# Side-chain swaps in an antibody against an LSD1 subclass zinc finger protein

The target is an LSD1 subclass zinc finger protein from Microbacteriaceae: MTLFDGNALAGDLADVLGPDATSARLRCAGCGSLGVLGRARTYRTAMGSVARCVDCDSVLVTVVTDGARRWVAMPGVRAALL

The starting antibody Fv, with heavy chain (HC) and light chain (LC) each numbered sequentially: VH: QVQLVQSGAEVKKPGSSVKVSCKASGGTFRNYLISWVRQAPGQGLEWMGWINLKNGITNYAQKFQGRVIITADESSNTAYMELNSLKSEDTAVYYCAKLAYSDSPSDILGSGNSLEIWGQGTMVTVSS VL: DIVLTQTPLSLPVSLGDQASISCRSSQSLDDNFGGSSLHWYLQKPGQSPKLLIYKASNRASGVPDRFSGSGSGTDFTLKISRVEAEDLGVYFCSQSDYSHIFTFGAGTKLELK

Backbone model:
Amino acid sequence: MTLFDGNALAGDLADVLGPDATSARLRCAGCGSLGVLGRARTYRTAMGSVARCVDCDSVLVTVVTDGARRWVAMPGVRAALL
Amino acid sequence: QVQLVQSGAEVKKPGSSVKVSCKASGGTFRNYLISWVRQAPGQGLEWMGWINLKNGITNYAQKFQGRVIITADESSNTAYMELNSLKSEDTAVYYCAKLAYSDSPSDILGSGNSLEIWGQGTMVTVSS
Amino acid sequence: DIVLTQTPLSLPVSLGDQASISCRSSQSLDDNFGGSSLHWYLQKPGQSPKLLIYKASNRASGVPDRFSGSGSGTDFTLKISRVEAEDLGVYFCSQSDYSHIFTFGAGTKLELK
């Protein structure tokens, strides 16, 4: 299990959000901070990936794969500026 | 191993304020979130808010917004909870607790982690 | 707001009994990775709460295997296979969300008959 920045999600999110997804700015629902997805504290495992707010550790983006499909959730994102 | 040590019991008059401290020591922290939780005598647990010890960012429960002030001293890894305009119903044990972070995939990937480490509690009595 | 409803509120037992405590949530607590953000704490008389079970079914360090948690969605159960004297106290379920906000059930007092 390895810590990355949010640029580690570029491949996963390009298929869902387009080629510039990691340049998106996300407003955290937990603390209100506005930050670039590419700089979020990101963890990758065989089960999936999560990007967390650098300021409050709220879960911003999750990516789960079940072999053939990719599921993306943004539970801690109040808003995104693409 | 992380430990949370709280300040001693306090007796207060209605209308006054109380400030309880919680010093975090030991271990290596992957996150610095300290929650405050209170328990009135014979009652359940009630979450009041959290603070990030490293940057001072807070989140308050709606019920306590405007009466509670949570602060931190980063140099001493100490959180403080101040409750203003005390009433008799504020008589409770006040706990600080640290958000769990483990190496298990469910904790790292999951959205909601537990409170693994608790302080010993601080009894605050508000008597008229 | 998420509401956690515990049943029963009082559970009288004899030592050696099996005990079962229910926690129901007003909303699903499932996460996207097959887990649930539901936790169980024990508070013994005069002590701080101690974590027993995290993420519905994972025993915290040092917790005996006679404690087990189960459930998903909105329905969760804590079981004690054989109650010992050290297990007496108040059991709380709790949920937390993506931004680390907590709510607690009202508690279940496990006490001797």

Every structure and binding effect here is a computational prediction, not a laboratory measurement.

## HC S102->F + LC H100->N

Is HC S102->F + LC H100->N a predicted gain, loss or wash? A loss, so the starting design remains the incumbent.

HC S102 has no lasting contact with the target, while LC H100 rests on target D57 and hydrogen-bonds to the backbone of C56 and D57. The shorter asparagine may not reach those partners, but the variant cannot be placed reliably, and either swap could be responsible.

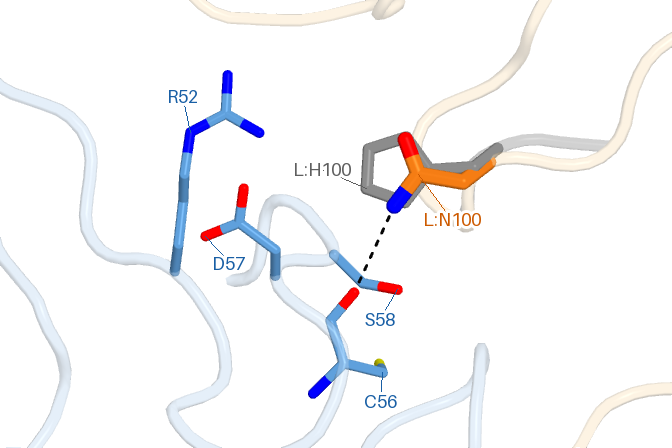
LC H100->N near target R52, C56, D57 and S58, with the old side chain gray, the new one orange and target residues blue. The close-ups each come from a single predicted structure, whose polar contacts are dashed; the discussion ignores those that don't recur across predictions.

## HC S102->F + HC N113->F

If we make HC S102->F + HC N113->F, do we lose affinity? Yes, predicted affinity falls.

Neither original residue touches the target consistently, and the variant's position is uncertain, so contacts do not explain the loss. Two bulky rings might disturb the shape of CDR-H3.

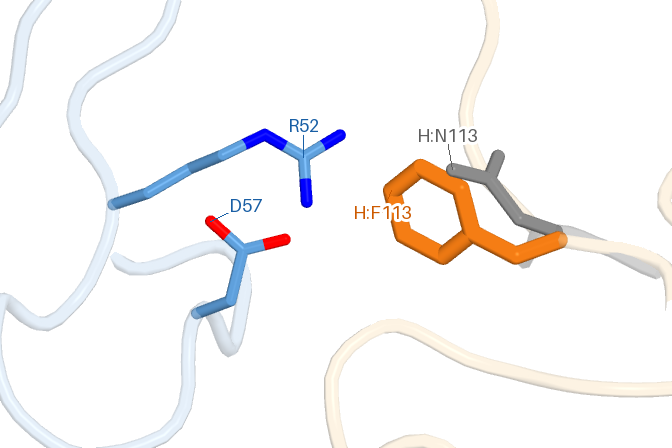
HC N113->F, overlaid on the earlier pose, near target R52 and D57.

## HC I57->F + LC N32->P

True or false: HC I57->F + LC N32->P weakens predicted binding. True, it becomes weaker.

HC I57 lies against target D55, and LC N32 hydrogen-bonds to target T62. Proline cannot supply that side-chain bond and constrains the backbone of CDR-L1. This is a plausible cost, though no dependable pose emerges to confirm it.

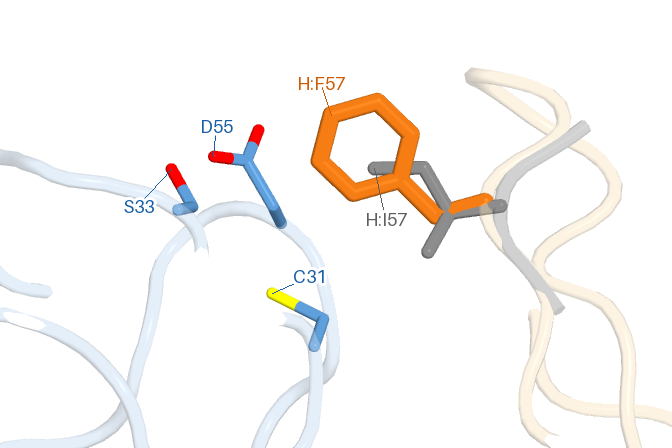
HC I57->F near target C31, S33 and D55.

## HC I57->Q + LC N32->H

Does HC I57->Q + LC N32->H impair binding? Yes, modelled binding is impaired.

Both new side chains can hydrogen-bond, yet the variant finds no clear seat on the target. This pair and the previous one both remove LC N32, so its bond to target T62 may matter, but both also change HC I57.

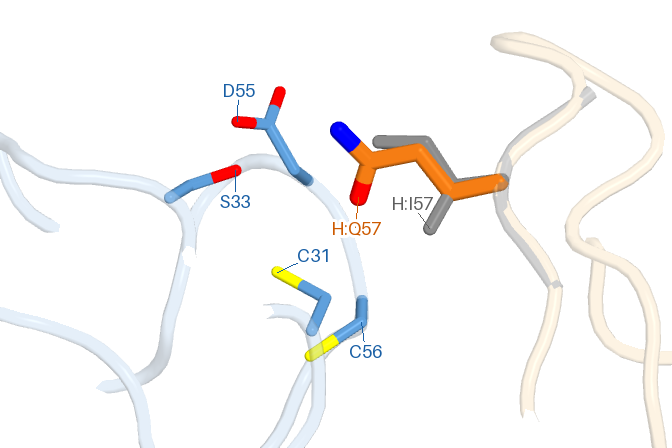
HC I57->Q, overlaid on the earlier pose, near target C31, S33, D55 and C56.

## HC I57->F + LC H100->N

A quick check on HC I57->F + LC H100->N: gain, loss or wash? A predicted gain, and this becomes the incumbent.

The binder shifts on the target. Where HC I57 met target D55, F57 lies against R27 and G32. LC N100 leaves histidine's partners, target C56 and D57, to nestle against G30 and hydrogen-bond to its backbone and to S58. A flat ring suits the exposed surface at a glycine, and a small amide suits a polar loop.

HC W50 loses target C56, and HC N52 and N55 lose their bonds to the target D55 backbone. In exchange, HC Y32 packs on D55 and bonds to it backbone to backbone, while HC L33 meets target C31. Each swap has already appeared in a losing pair, so the benefit may depend on the combination and its new pose.

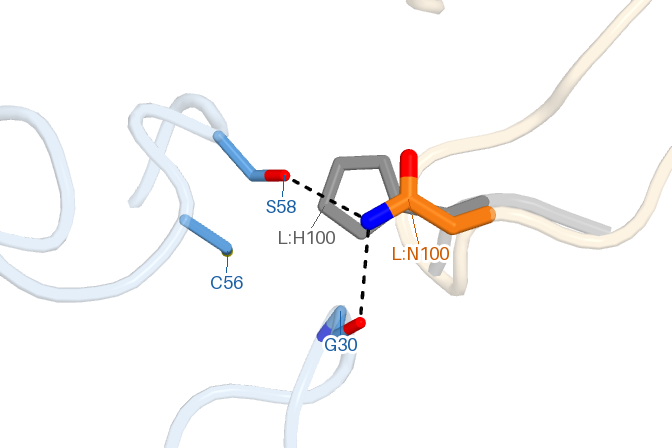
LC H100->N near target G30, C56 and S58, with the old binder overlaid on the new pose.

## HC F57->Y + LC F33->Y

Do we lose affinity with HC F57->Y + LC F33->Y? No, predicted affinity is about the same, and the incumbent stays.

Each ring gains a hydroxyl. HC Y57 keeps target G32 but loses R27. LC Y33 still lies on target T62 and V64 and adds a hydrogen bond to T62, while HC I108 picks up packing on target R52. These changes may cancel, or the new bond may merely replace one with water.

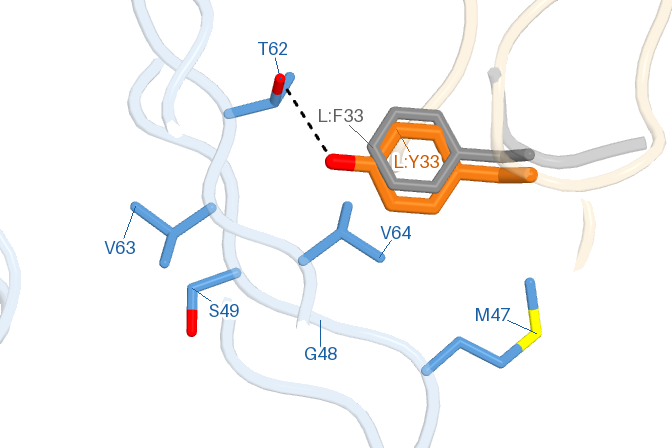
LC F33->Y near target M47, G48, S49, T62, V63 and V64.

## HC L33->Y + LC F33->V

True or false: HC L33->Y + LC F33->V makes a weaker binder. True, it is predicted to be much weaker.

HC L33 sits against target C31, where tyrosine may be too large. On the LC, valine may be too short to cover target T62 and V64 as F33 does. With no trustworthy pose, we cannot separate crowding from lost coverage.

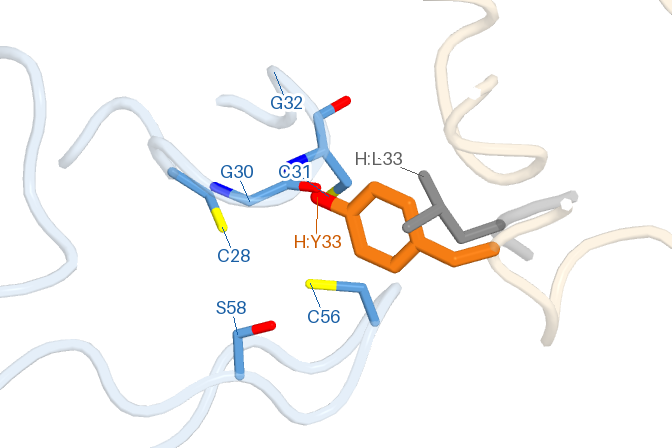
HC L33->Y, overlaid on the earlier pose, near target C28, G30, C31, G32, C56 and S58.

## LC F33->Q + LC S99->Y

Does LC F33->Q + LC S99->Y impair binding? No, predicted binding is left about intact, and the incumbent is retained.

LC Q33 trades target T62 and V64 for packing on V50 and a hydrogen bond to T45, while LC N32 takes up V64. LC S99 only grazes target A29 and G30, whereas Y99 rests against A29. Meanwhile, HC L109 loses target V50 and HC N113 loses a bond to target S58. A ring is apparently dispensable at LC position 33, at least in this pairing.

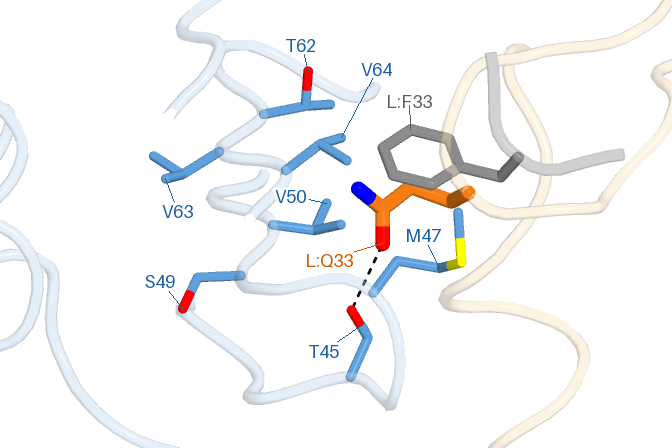
LC F33->Q near target T45, M47, S49, V50, T62, V63 and V64.

## HC N55->S + LC S99->N

What about HC N55->S + LC S99->N: gain, loss or wash? A large predicted loss.

In the incumbent, HC N55 hydrogen-bonds to target S33, and serine may fall short of it. LC S99 makes only a glancing contact, and the previous trial accommodated a tyrosine there, so bulk alone is an unlikely explanation. The variant's placement is too uncertain to say more.

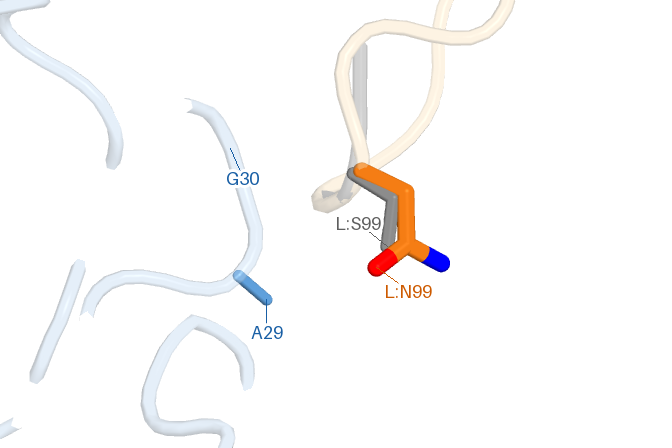
LC S99->N near target A29 and G30.

## HC W50->V + HC N52->D

If we make HC W50->V + HC N52->D, does affinity fall? Yes, predicted affinity falls sharply.

HC W50 covers target G30 and C31. HC N52 leans on C31 and hydrogen-bonds to its backbone and to target S33. Valine removes most of the covering surface, while aspartate replaces a hydrogen-bond donor with a negative charge. Either could undermine the hold on this loop, and no settled pose remains.

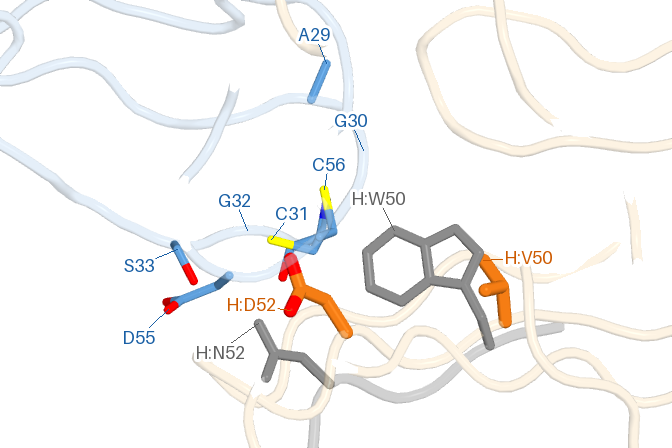
HC W50->V + HC N52->D, overlaid on the earlier pose, near target A29 to S33, D55 and C56.

## HC I108->M + LC N100->L

True or false: HC I108->M + LC N100->L weakens binding. True, the modelled binder is far weaker.

HC I108 nestles against target M1 and Y43 and bonds through its backbone to R52. Methionine keeps the hydrophobic character but is more flexible. Leucine at LC position 100 cannot make asparagine's side-chain bonds to target G30 and S58. That is the more obvious chemical cost, though the variant cannot be positioned well enough to assign blame.

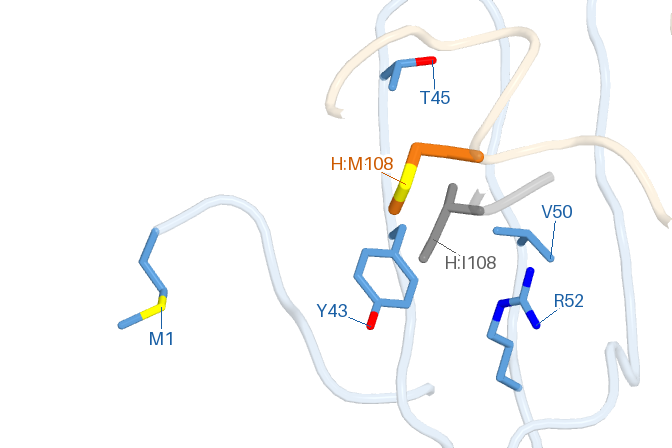
HC I108->M near target M1, Y43, T45, V50 and R52.

## HC W50->P + LC S99->D

Is binding impaired by HC W50->P + LC S99->D? Yes, it is predicted to be.

Proline, like valine, lacks the broad face that HC W50 lays over target G30 and C31. LC D99 also introduces a charge where serine brushes target A29 and G30. No convincing pose emerges. Both losses involving HC W50 suggest its ring matters, although neither tests it alone.

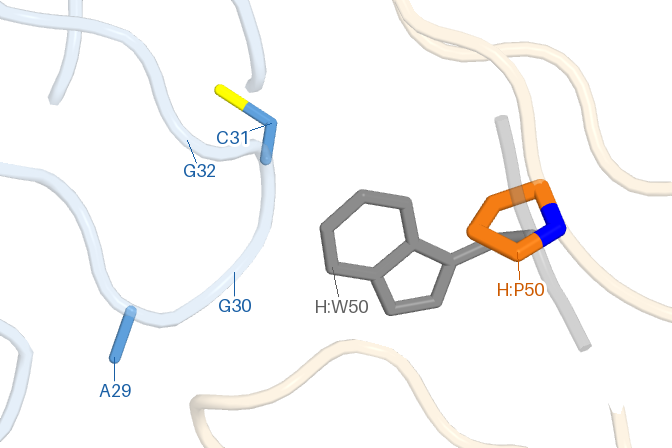
HC W50->P near target A29, G30, C31 and G32.

## HC N31->S + HC S104->Y

Gain, loss or wash for HC N31->S + HC S104->Y? The prediction is a gain, and both swaps join the incumbent.

HC S31 touches target C56 just as asparagine does. HC S104 has no steady partner, and Y104 only skims target M1. The clearest addition is elsewhere, a hydrogen bond from HC R30 to target Y43. The swaps may help by adjusting nearby loops, since their own contacts explain little.

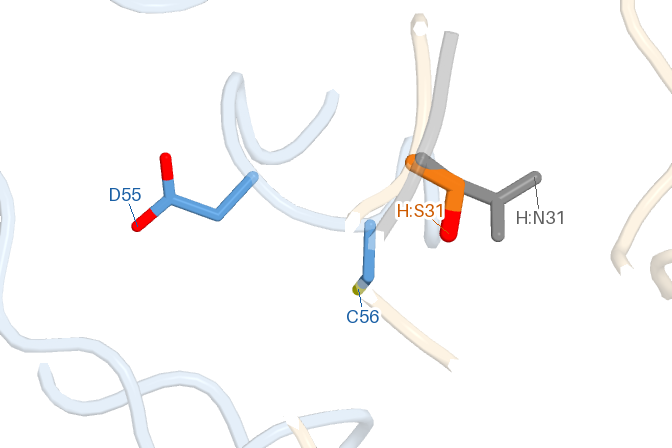
HC N31->S near target D55 and C56.

## LC K55->W + LC Y98->I

Do we lose affinity by making LC K55->W + LC Y98->I? Yes, the predicted drop is large.

LC K55 sits near target R52, so removing its positive charge could relieve repulsion, though tryptophan adds considerable bulk. LC Y98 spreads over target V59, P75 and G76 and forms a backbone-to-backbone bond with G30. Isoleucine may cover that nonpolar patch poorly. The pose becomes uncertain, and any benefit from removing the charge is hidden.

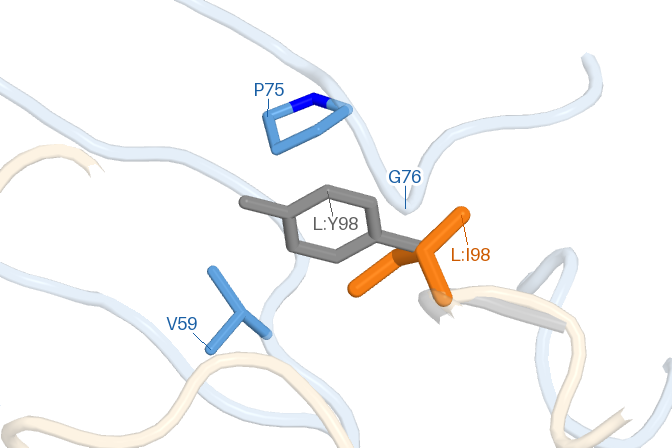
LC Y98->I near target V59, P75 and G76.

## HC R30->F + LC S99->R

True or false: HC R30->F + LC S99->R gives a weaker binder. True, much weaker in the prediction.

HC R30 lies near the similarly charged target R41, but it also packs against that residue and hydrogen-bonds to target Y43. Phenylalanine removes both the charge and the side chain's bonding ability. LC R99 brings a long, charged chain toward target A29 and G30. Lacking a reliable pose, we must suspect both.

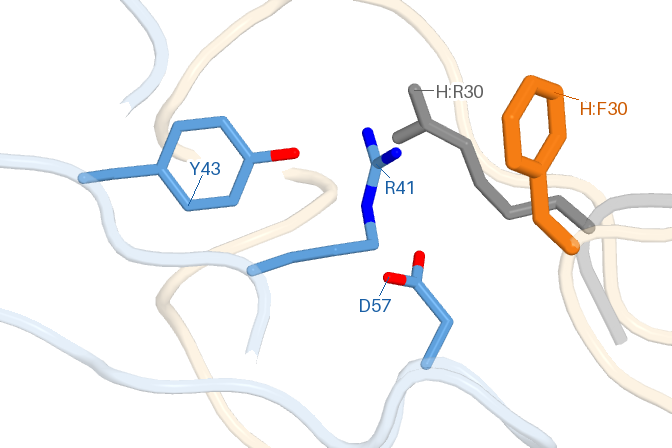
HC R30->F, overlaid on the earlier pose, near target R41, Y43 and D57.

## HC F57->L + LC S99->R

Does HC F57->L + LC S99->R impair binding? Yes, computed binding is severely impaired.

HC F57 rests on target G32, and branched leucine may fit that spot less well than a flat ring. However, LC R99 is shared with the previous loss and could account for both. Again, the variant has no well-defined position on the target.

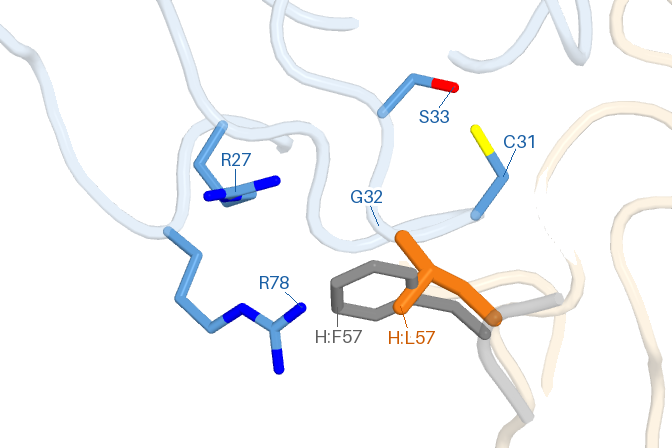
HC F57->L, overlaid on the earlier pose, near target R27, C31, G32, S33 and R78.

## HC R30->S + LC Y98->W

Would HC R30->S + LC Y98->W be a gain, a loss or a wash? A heavy predicted loss.

Serine is probably too short to keep the contacts of HC R30 with target R41 and Y43. LC W98 stays aromatic but presents a larger, differently shaped ring to target V59, P75 and G76. The model cannot place this variant firmly. Both isoleucine and tryptophan appear in losing pairs here, hinting that tyrosine's shape matters.

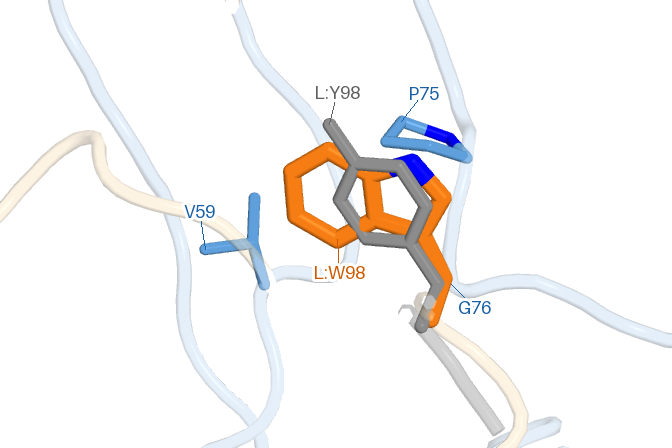
LC Y98->W near target V59, P75 and G76.

## HC S102->F + HC L109->G

If we make HC S102->F + HC L109->G, do we lose affinity? No, we are predicted to gain it, and the pair is carried forward.

HC L109 packs on target T45 and V50, whereas G109 only brushes R52 and V59. HC position 102, previously without a steady partner, now hydrogen-bonds through its backbone to target R41, Y43 and D57. Its neighbour HC Y101 gains packing on target R41 and V54 and a bond to the V54 backbone. In return, HC R30 loses its bond to target Y43, and HC S31 and K54 stop packing on target C56 and D55, respectively.

Since the bonds at HC F102 use its backbone, a rearranged CDR-H3 seems the likely benefit, perhaps permitted by glycine's flexibility. HC S102->F appeared in losing pairs on the starting design, so context probably matters.

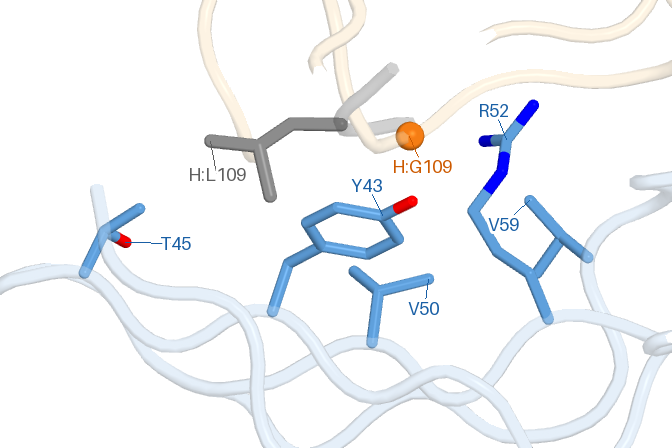
HC L109->G near target Y43, T45, V50, R52 and V59.

## What the predictions favor

The best design overall carries HC N31->S + HC I57->F + HC S102->F + HC S104->Y + HC L109->G + LC H100->N. It is predicted to bind far better than the start, with moderate confidence in its interface.

Its sequence is: VH: QVQLVQSGAEVKKPGSSVKVSCKASGGTFRSYLISWVRQAPGQGLEWMGWINLKNGFTNYAQKFQGRVIITADESSNTAYMELNSLKSEDTAVYYCAKLAYFDYPSDIGGSGNSLEIWGQGTMVTVSS VL: DIVLTQTPLSLPVSLGDQASISCRSSQSLDDNFGGSSLHWYLQKPGQSPKLLIYKASNRASGVPDRFSGSGSGTDFTLKISRVEAEDLGVYFCSQSDYSNIFTFGAGTKLELK

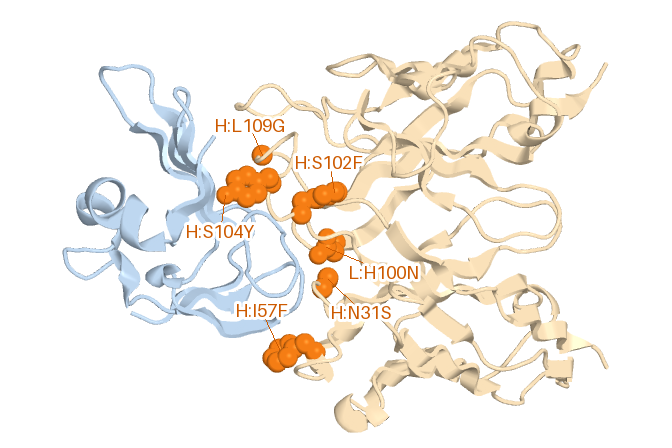
The final complex, with the target pale blue, the binder pale orange and side chains that differ from the start as orange spheres.

Around target G30 to S33, the predictions favor broad rings beside small hydrogen-bonding groups. HC W50 and F57 provide the rings, HC L33 rests on C31, and HC N52 and LC N100 bond to the target's backbone and serines.

At target R41, Y43, R52 and D57, they favor a CDR-H3 that offers its backbone for hydrogen bonds, notably at HC F102, D103 and I108, with glycine at 109. HC Y101 adds aromatic packing and N113 adds polar contacts. Complementary charges pair HC D103 with target R41 and HC K54 with target D55.

The more nonpolar patches take HC I108 against target M1, Y43 and V50, LC Y98 against target V59 and P75, and LC F33 across target M47 to V50, T62 and V64. Tyrosine and glutamine were also tolerated at LC position 33 in earlier pairs.

The predictions discourage shrinking HC W50, enlarging HC L33, replacing LC Y98, removing the amides of HC N52 or LC N100, and putting a charge at LC position 99. HC R30 and LC K55 remain near target arginines, but no pair that removed either charge helped. Every swap was tested alongside another, so these preferences are inferences about combinations in a particular pose.